The target was the Bacillus swarming motility protein SwrAA, or possibly one domain of it.

Target sequence: MSKRASALRKERFEDLFHQFKAVDQESNLSNTKIFIGIQQFCLYIANYTSIKEISSIDEQTVEEFFSYLIKEQKRLGVNLTDIKRTILAIQDFTNISSMNYLFDFSLNNTSLWTNLQSSSRF

Starting minibinder sequence: SAFSRDIRFASLSSEELVSAMREVFPGISESRARRIIRRLMRSRIARDFMEVAVEDSPDLTRDEVLSQVARIAYMLLQ

Predicted structure:
Amino acid sequence: MSKRASALRKERFEDLFHQFKAVDQESNLSNTKIFIGIQQFCLYIANYTSIKEISSIDEQTVEEFFSYLIKEQKRLGVNLTDIKRTILAIQDFTNISSMNYLFDFSLNNTSLWTNLQSSSRF
Amino acid sequence: SAFSRDIRFASLSSEELVSAMREVFPGISESRARRIIRRLMRSRIARDFMEVAVEDSPDLTRDEVLSQVARIAYMLLQ
């Protein structure tokens, strides 16, 4: 039973990652850090969403993924530099321009720091 | 104006951050402010957050950077 669920999750992951590779005209996935980040995103989608196509990825999906990475950062061993790189890469692959607030990591972005206060365990 | 992107989190001393925190939160004791700043400096993840945030704030003066870093450290690490 768990093997069948695992096989379906693996298939969804591989299908999504293939779609990212298919649209990667600038060879961004040749960068190891971007490659790992996009794999993390595809795994997140396969585990926690019903999304099957890259075209169905919306701002809310990316917001939830960002929150997931922040919440799980200690367990996942990711830092903010890696998270920022990954979110910017996702924007490039999906053309979701309304995510500009996720790229505003400035000290004055009160919304970011308030969200981290409720989500992060330092 | 924003002089440049010369301000880096690593250039901010613990003493400057403690002083800034006490200015932002006048009621905080020196010992509590030092404890929070020590937690900031000992947390690899928190330091990474501050390094990125300072780099992404090129329009802030050094005093503004100190104040905002102190405020965020209080929010996240108190």

All structures and binding outcomes here were computed, and none was checked by experiment.

The F49L mutation, in binder helix 3, was predicted to be harmless. F49 had rested against target Q73, L80, W113, L116 and F122. The smaller leucine gave up Q73 and L116 but reached F105, so this largely hydrophobic site appeared to tolerate an aliphatic side chain. The starting design remained the current lead.

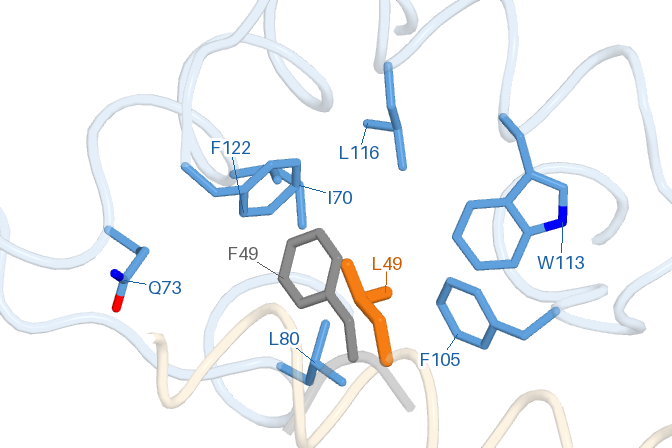
F49L beside target Q73, L80, F105, W113, L116 and F122, with the old side chain gray, the new one orange and target residues blue. Throughout, dashed lines are the polar contacts of just the one model drawn; the text goes by what most predictions agree on, which may be fewer bonds.

I45Q, a turn earlier in the same helix, also made little predicted difference. Isoleucine had touched target Q73, K74 and F122, whereas glutamine kept F122, lost K74 and hydrogen-bonded to Q73. The polar bond may have offset the lost packing, and the mutation was not kept.

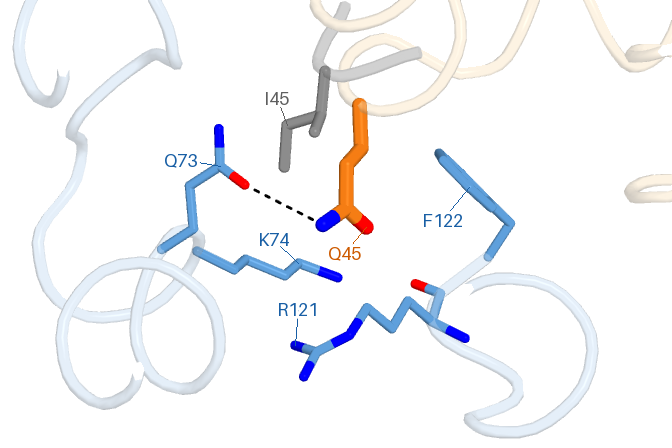
I45Q with target Q73, K74, R121 and F122.

The F49L/L60F mutant was predicted to bind about as well as the current lead. L49 behaved as before, while F60, in the loop between binder helices 3 and 4, added target N108 to the old contact with L107. Binder Q68, however, lost its hydrogen bond to N108. Neither mutation was carried forward.

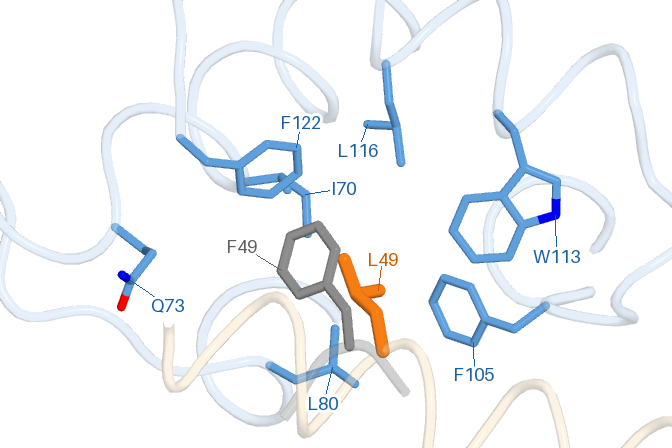
F49L in the double mutant, with target L80, F105, W113 and F122.

D48L/V52A gave a poorer predicted binder. In helix 3, D48 had touched target N79 and L80 and accepted a hydrogen bond from the L80 backbone, while V52 had lain against L80 and F105. The mutant could not be placed reliably on the target. Leucine cannot make that bond and alanine fills less space, so either mutation might have been responsible.

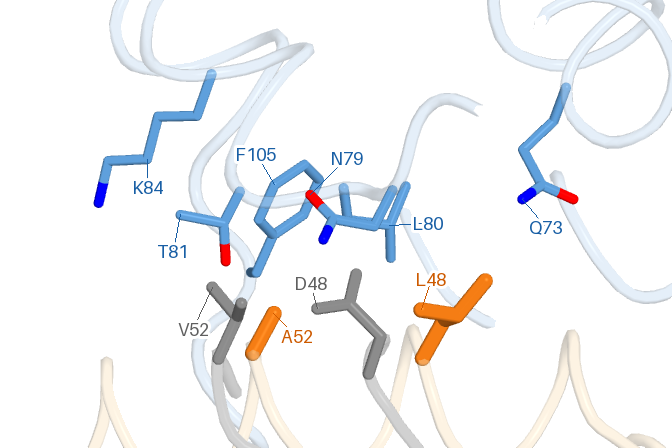
D48L/V52A with target N79, L80, T81 and F105.

F49Y was predicted to be helpful, and the mutant became the current lead. Tyrosine preserved the ring's contacts with target Q73, L80, W113, L116 and F122 and added a hydrogen bond to Q73. Since leucine had merely matched phenylalanine, the gain probably came from the hydroxyl finding a polar partner at the rim of a hydrophobic site.

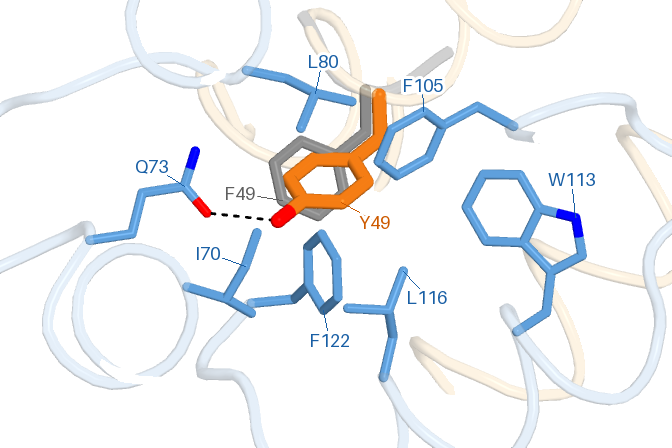
F49Y with target Q73, L80, W113, L116 and F122.

In binder helix 4, M75N left predicted binding essentially unchanged. Methionine had leaned on target W113 and bonded to Q117 through its backbone, but the shorter asparagine only grazed Q117. Those contacts seemed to contribute little, and methionine stayed in place.

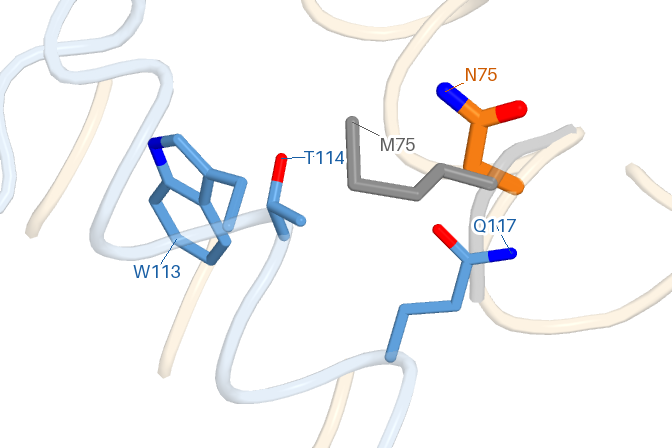
M75N with target W113, T114 and Q117.

The V54F/L77E mutant was a far poorer predicted binder. In helix 3, phenylalanine turned a glancing contact with target L107 into a firmer one. At the end of helix 4, glutamate lost the leucine's contact with target F122 and found no lasting partner. Binder M75 also shifted from target W113 to T110. Either the added bulk or the charge near an aromatic ring could have done the damage.

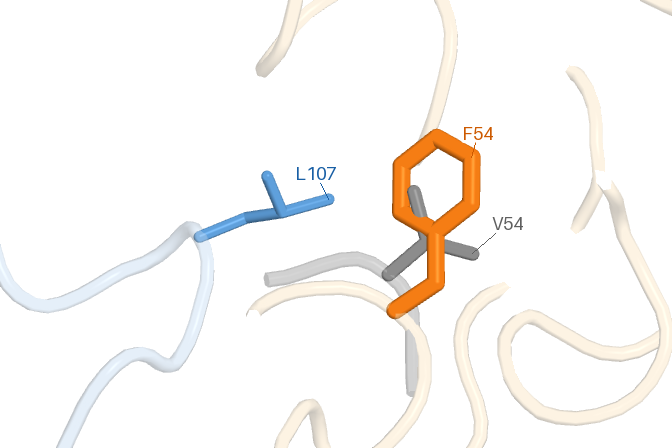
V54F in the double mutant, with target L107.

I45K produced a better predicted binder and was adopted. Isoleucine had contacted target K74 and F122, while lysine kept F122 and hydrogen-bonded to the backbone of R121. Binder V52 also picked up target T81, and binder D56 settled against F105. Glutamine had brought no gain here, which suggested that lysine's longer reach or positive charge suited the target's C-terminal tail.

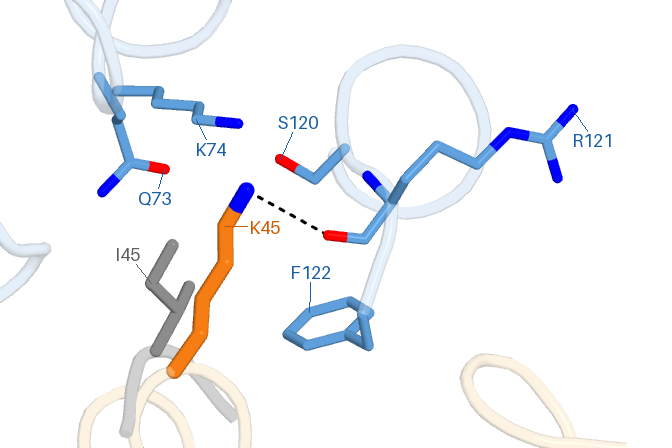
I45K with target K74, S120, R121 and F122.

V52E was predicted to be very harmful. Valine had sat against target L80, T81 and F105. Glutamate lost T81 and formed a salt bridge with target K84, but binder D56 lost its own bridge to that lysine. The mutation thus seemed only to swap the partner of K84, at the cost of placing a charge against hydrophobic side chains.

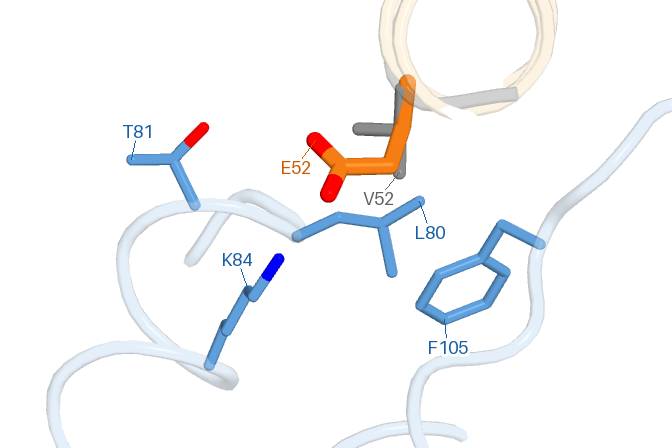
V52E with target L80, T81, K84 and F105.

On its own, D48L gave a much poorer predicted binder. In the current lead, aspartate hydrogen-bonded to the backbone of target L80 and T81 and to the T81 side chain. Leucine could do none of this and turned up beside target I70 and K71 in a shifted pose. Position 48 therefore appeared to anchor the binder through polar contacts.

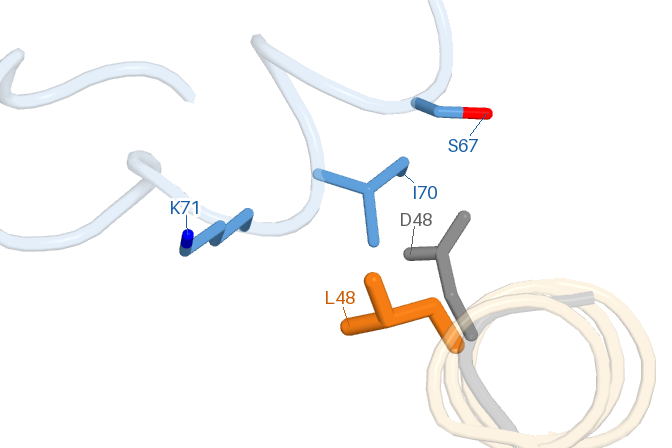
D48L near target S67, I70 and K71, with the old binder superimposed on the new pose.

Combining V52I with S57R was predicted to be severely harmful. V52 had fitted against target L80, T81 and F105, and S57, in the loop after helix 3, had hydrogen-bonded to the backbone of target L107. No dependable binding arrangement emerged for the mutant. Both replacements were larger and may have crowded the interface, but their effects could not be separated.

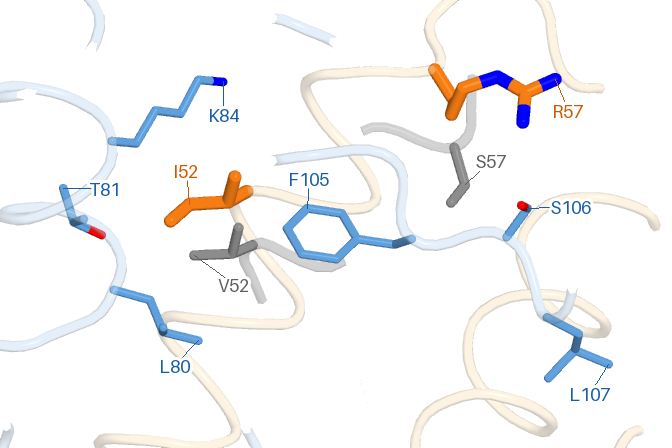
V52I/S57R with target L80, T81, F105 and L107.

The D48N/M75L mutant was a better predicted binder and took over as the current lead. N48 kept the contact with target N79 and the hydrogen bonds to the L80 backbone and T81 side chain, though not the one to the T81 backbone. L75 lay against target W113 and Q117 as methionine had, without the backbone bond to Q117. With no new contacts, the structure did not explain the gain.

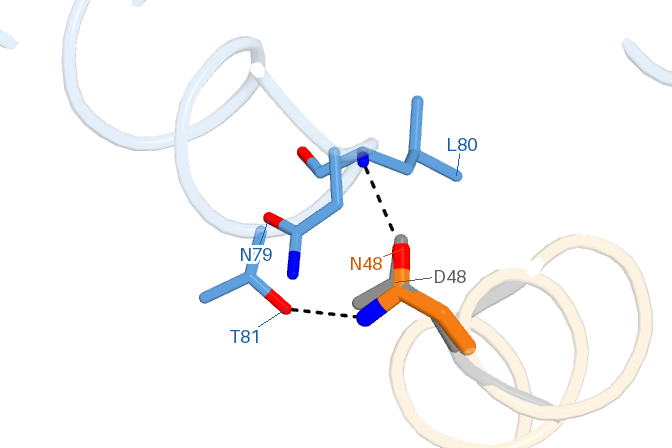
D48N in the double mutant, with target N79, L80 and T81.

D56I, at the end of binder helix 3, was predicted to do great harm. Aspartate had formed the salt bridge with target K84 and touched F105, and without it the binder's placement became uncertain. Isoleucine cannot pair with lysine, so the result was consistent with an important role for this bridge, as V52E had hinted.

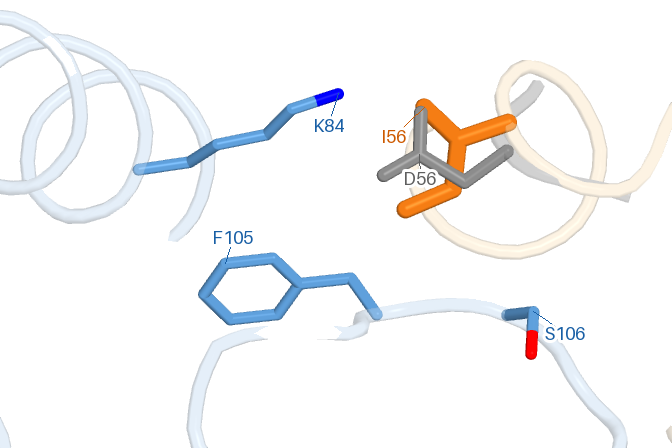
D56I with target K84, F105 and S106, the mutant overlaid on the earlier design's pose.

N48S/V54M yielded a far poorer predicted binder. Serine held none of the asparagine's contacts with target N79, L80 and T81, perhaps because it was too short, while methionine pressed more closely on target L107 than valine had. The loss of the polar anchor was a plausible cause. However, both mutants with a larger residue at 54 had fared badly, so bulk there was also suspect.

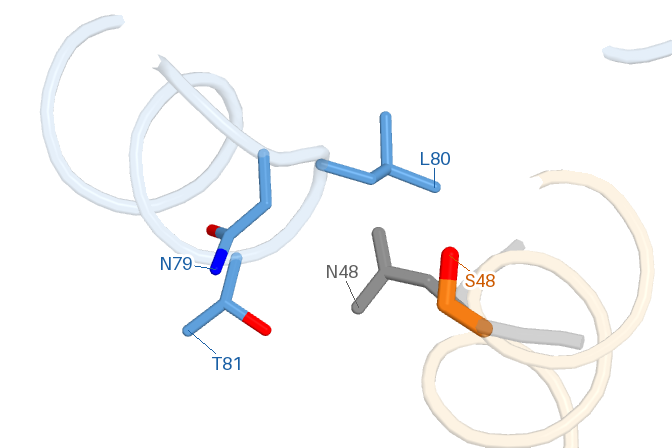
N48S in the double mutant, with target N79, L80 and T81.

The reversion L75M was predicted to be harmless. Methionine kept the leucine's contacts with target W113 and Q117 and added T114, to no evident benefit, so leucine was retained. Because this mutant still carried N48, it pointed to D48N as the likelier source of the earlier gain.

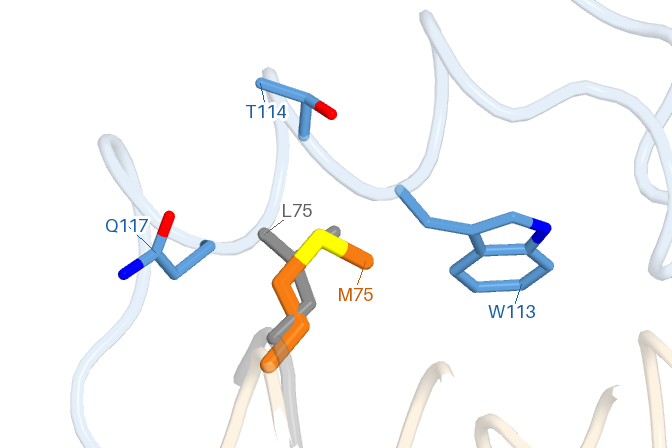
L75M with target W113, T114 and Q117.

With A46L, in helix 3, the design became a poorer predicted binder. Leucine touched target F122 just as alanine had, and binder Y49 and M50 gained contacts with target Q73 and W113, respectively. The contacts offered no clear reason for the decline, although the space beside F122 may have been too tight for leucine.

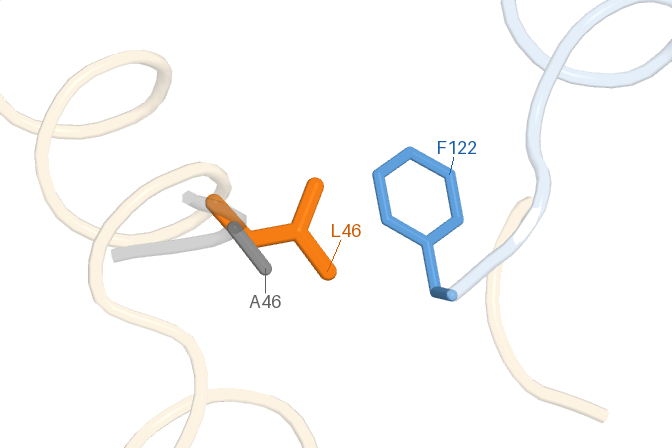
A46L with target F122.

A46G, at the same site, had a neutral predicted effect. Glycine only brushed target F122, and binder Q68 lost its hydrogen bond to target N108. Together with the leucine result, this suggested that small size mattered more at 46 than the methyl group's contact. Alanine was kept.

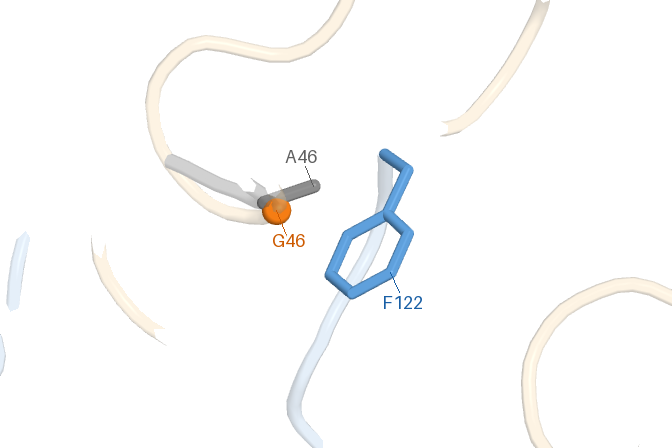
A46G with target F122.

V65I, in helix 4, was predicted to be neither helpful nor harmful. Isoleucine met target L107 as valine had, while binder M50 gained a contact with target W113 and binder D56 a hydrogen bond to the F105 backbone. The site seemed to accept either branched hydrophobic residue, and the current lead stood.

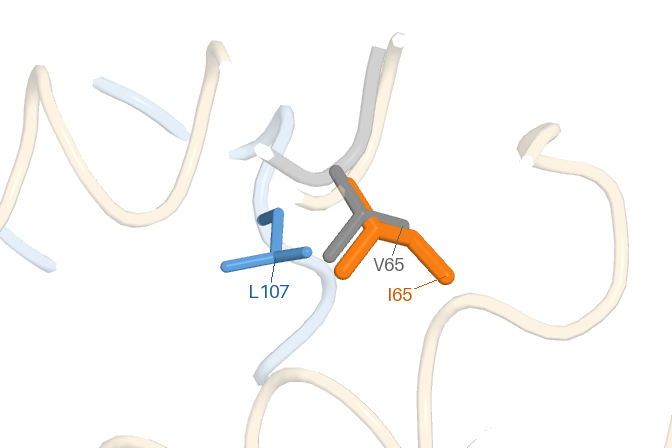
V65I with target L107.

The best design overall carried I45K/D48N/F49Y/M75L. It was a far better predicted binder than the starting design, with a confidently modelled interface.

Final sequence: SAFSRDIRFASLSSEELVSAMREVFPGISESRARRIIRRLMRSRKARNYMEVAVEDSPDLTRDEVLSQVARIAYLLLQ

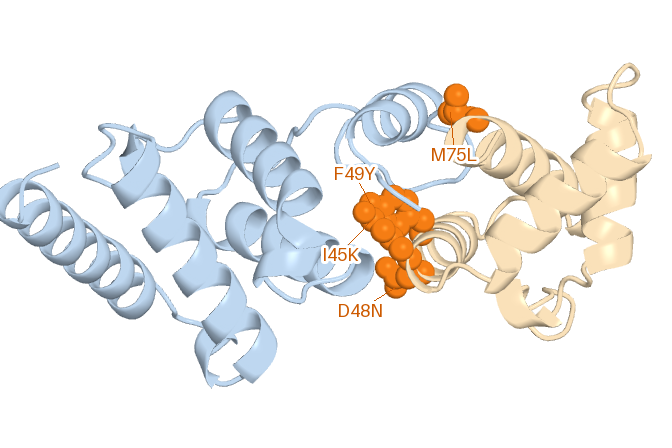
The final complex, with the target pale blue, the binder pale orange and side chains that differ from the start shown as orange spheres.

Overall, the predictions favored a hydrophobic face on binder helices 3 and 4, edged with well-placed polar groups. Tyrosine did best at binder position 49, covering target L80, W113, L116 and F122 while bonding to Q73 and, in the final model, S120. Lysine at 45 reached the target R121 backbone. Position 48 favored asparagine, or less so aspartate, to bond with target L80 and T81, and position 56 favored aspartate opposite target K84. Valine suited 52, and a small residue suited 46. Binder A53, S57, L60, V65, Q68, V69 and I72 surrounded target L107, and L76 and L77 met F122, though most of these were never mutated alone. Position 75 was permissive, and 60 and 65 tolerated somewhat larger hydrophobic residues.

The predictions argued against hydrophobic replacements at 48 or 56, glutamate at 52 and leucine at 46. Serine at 48, alanine or isoleucine at 52, bulk at 54, arginine at 57 and glutamate at 77 appeared only in poorer double mutants, so they warranted caution without being individually ruled out.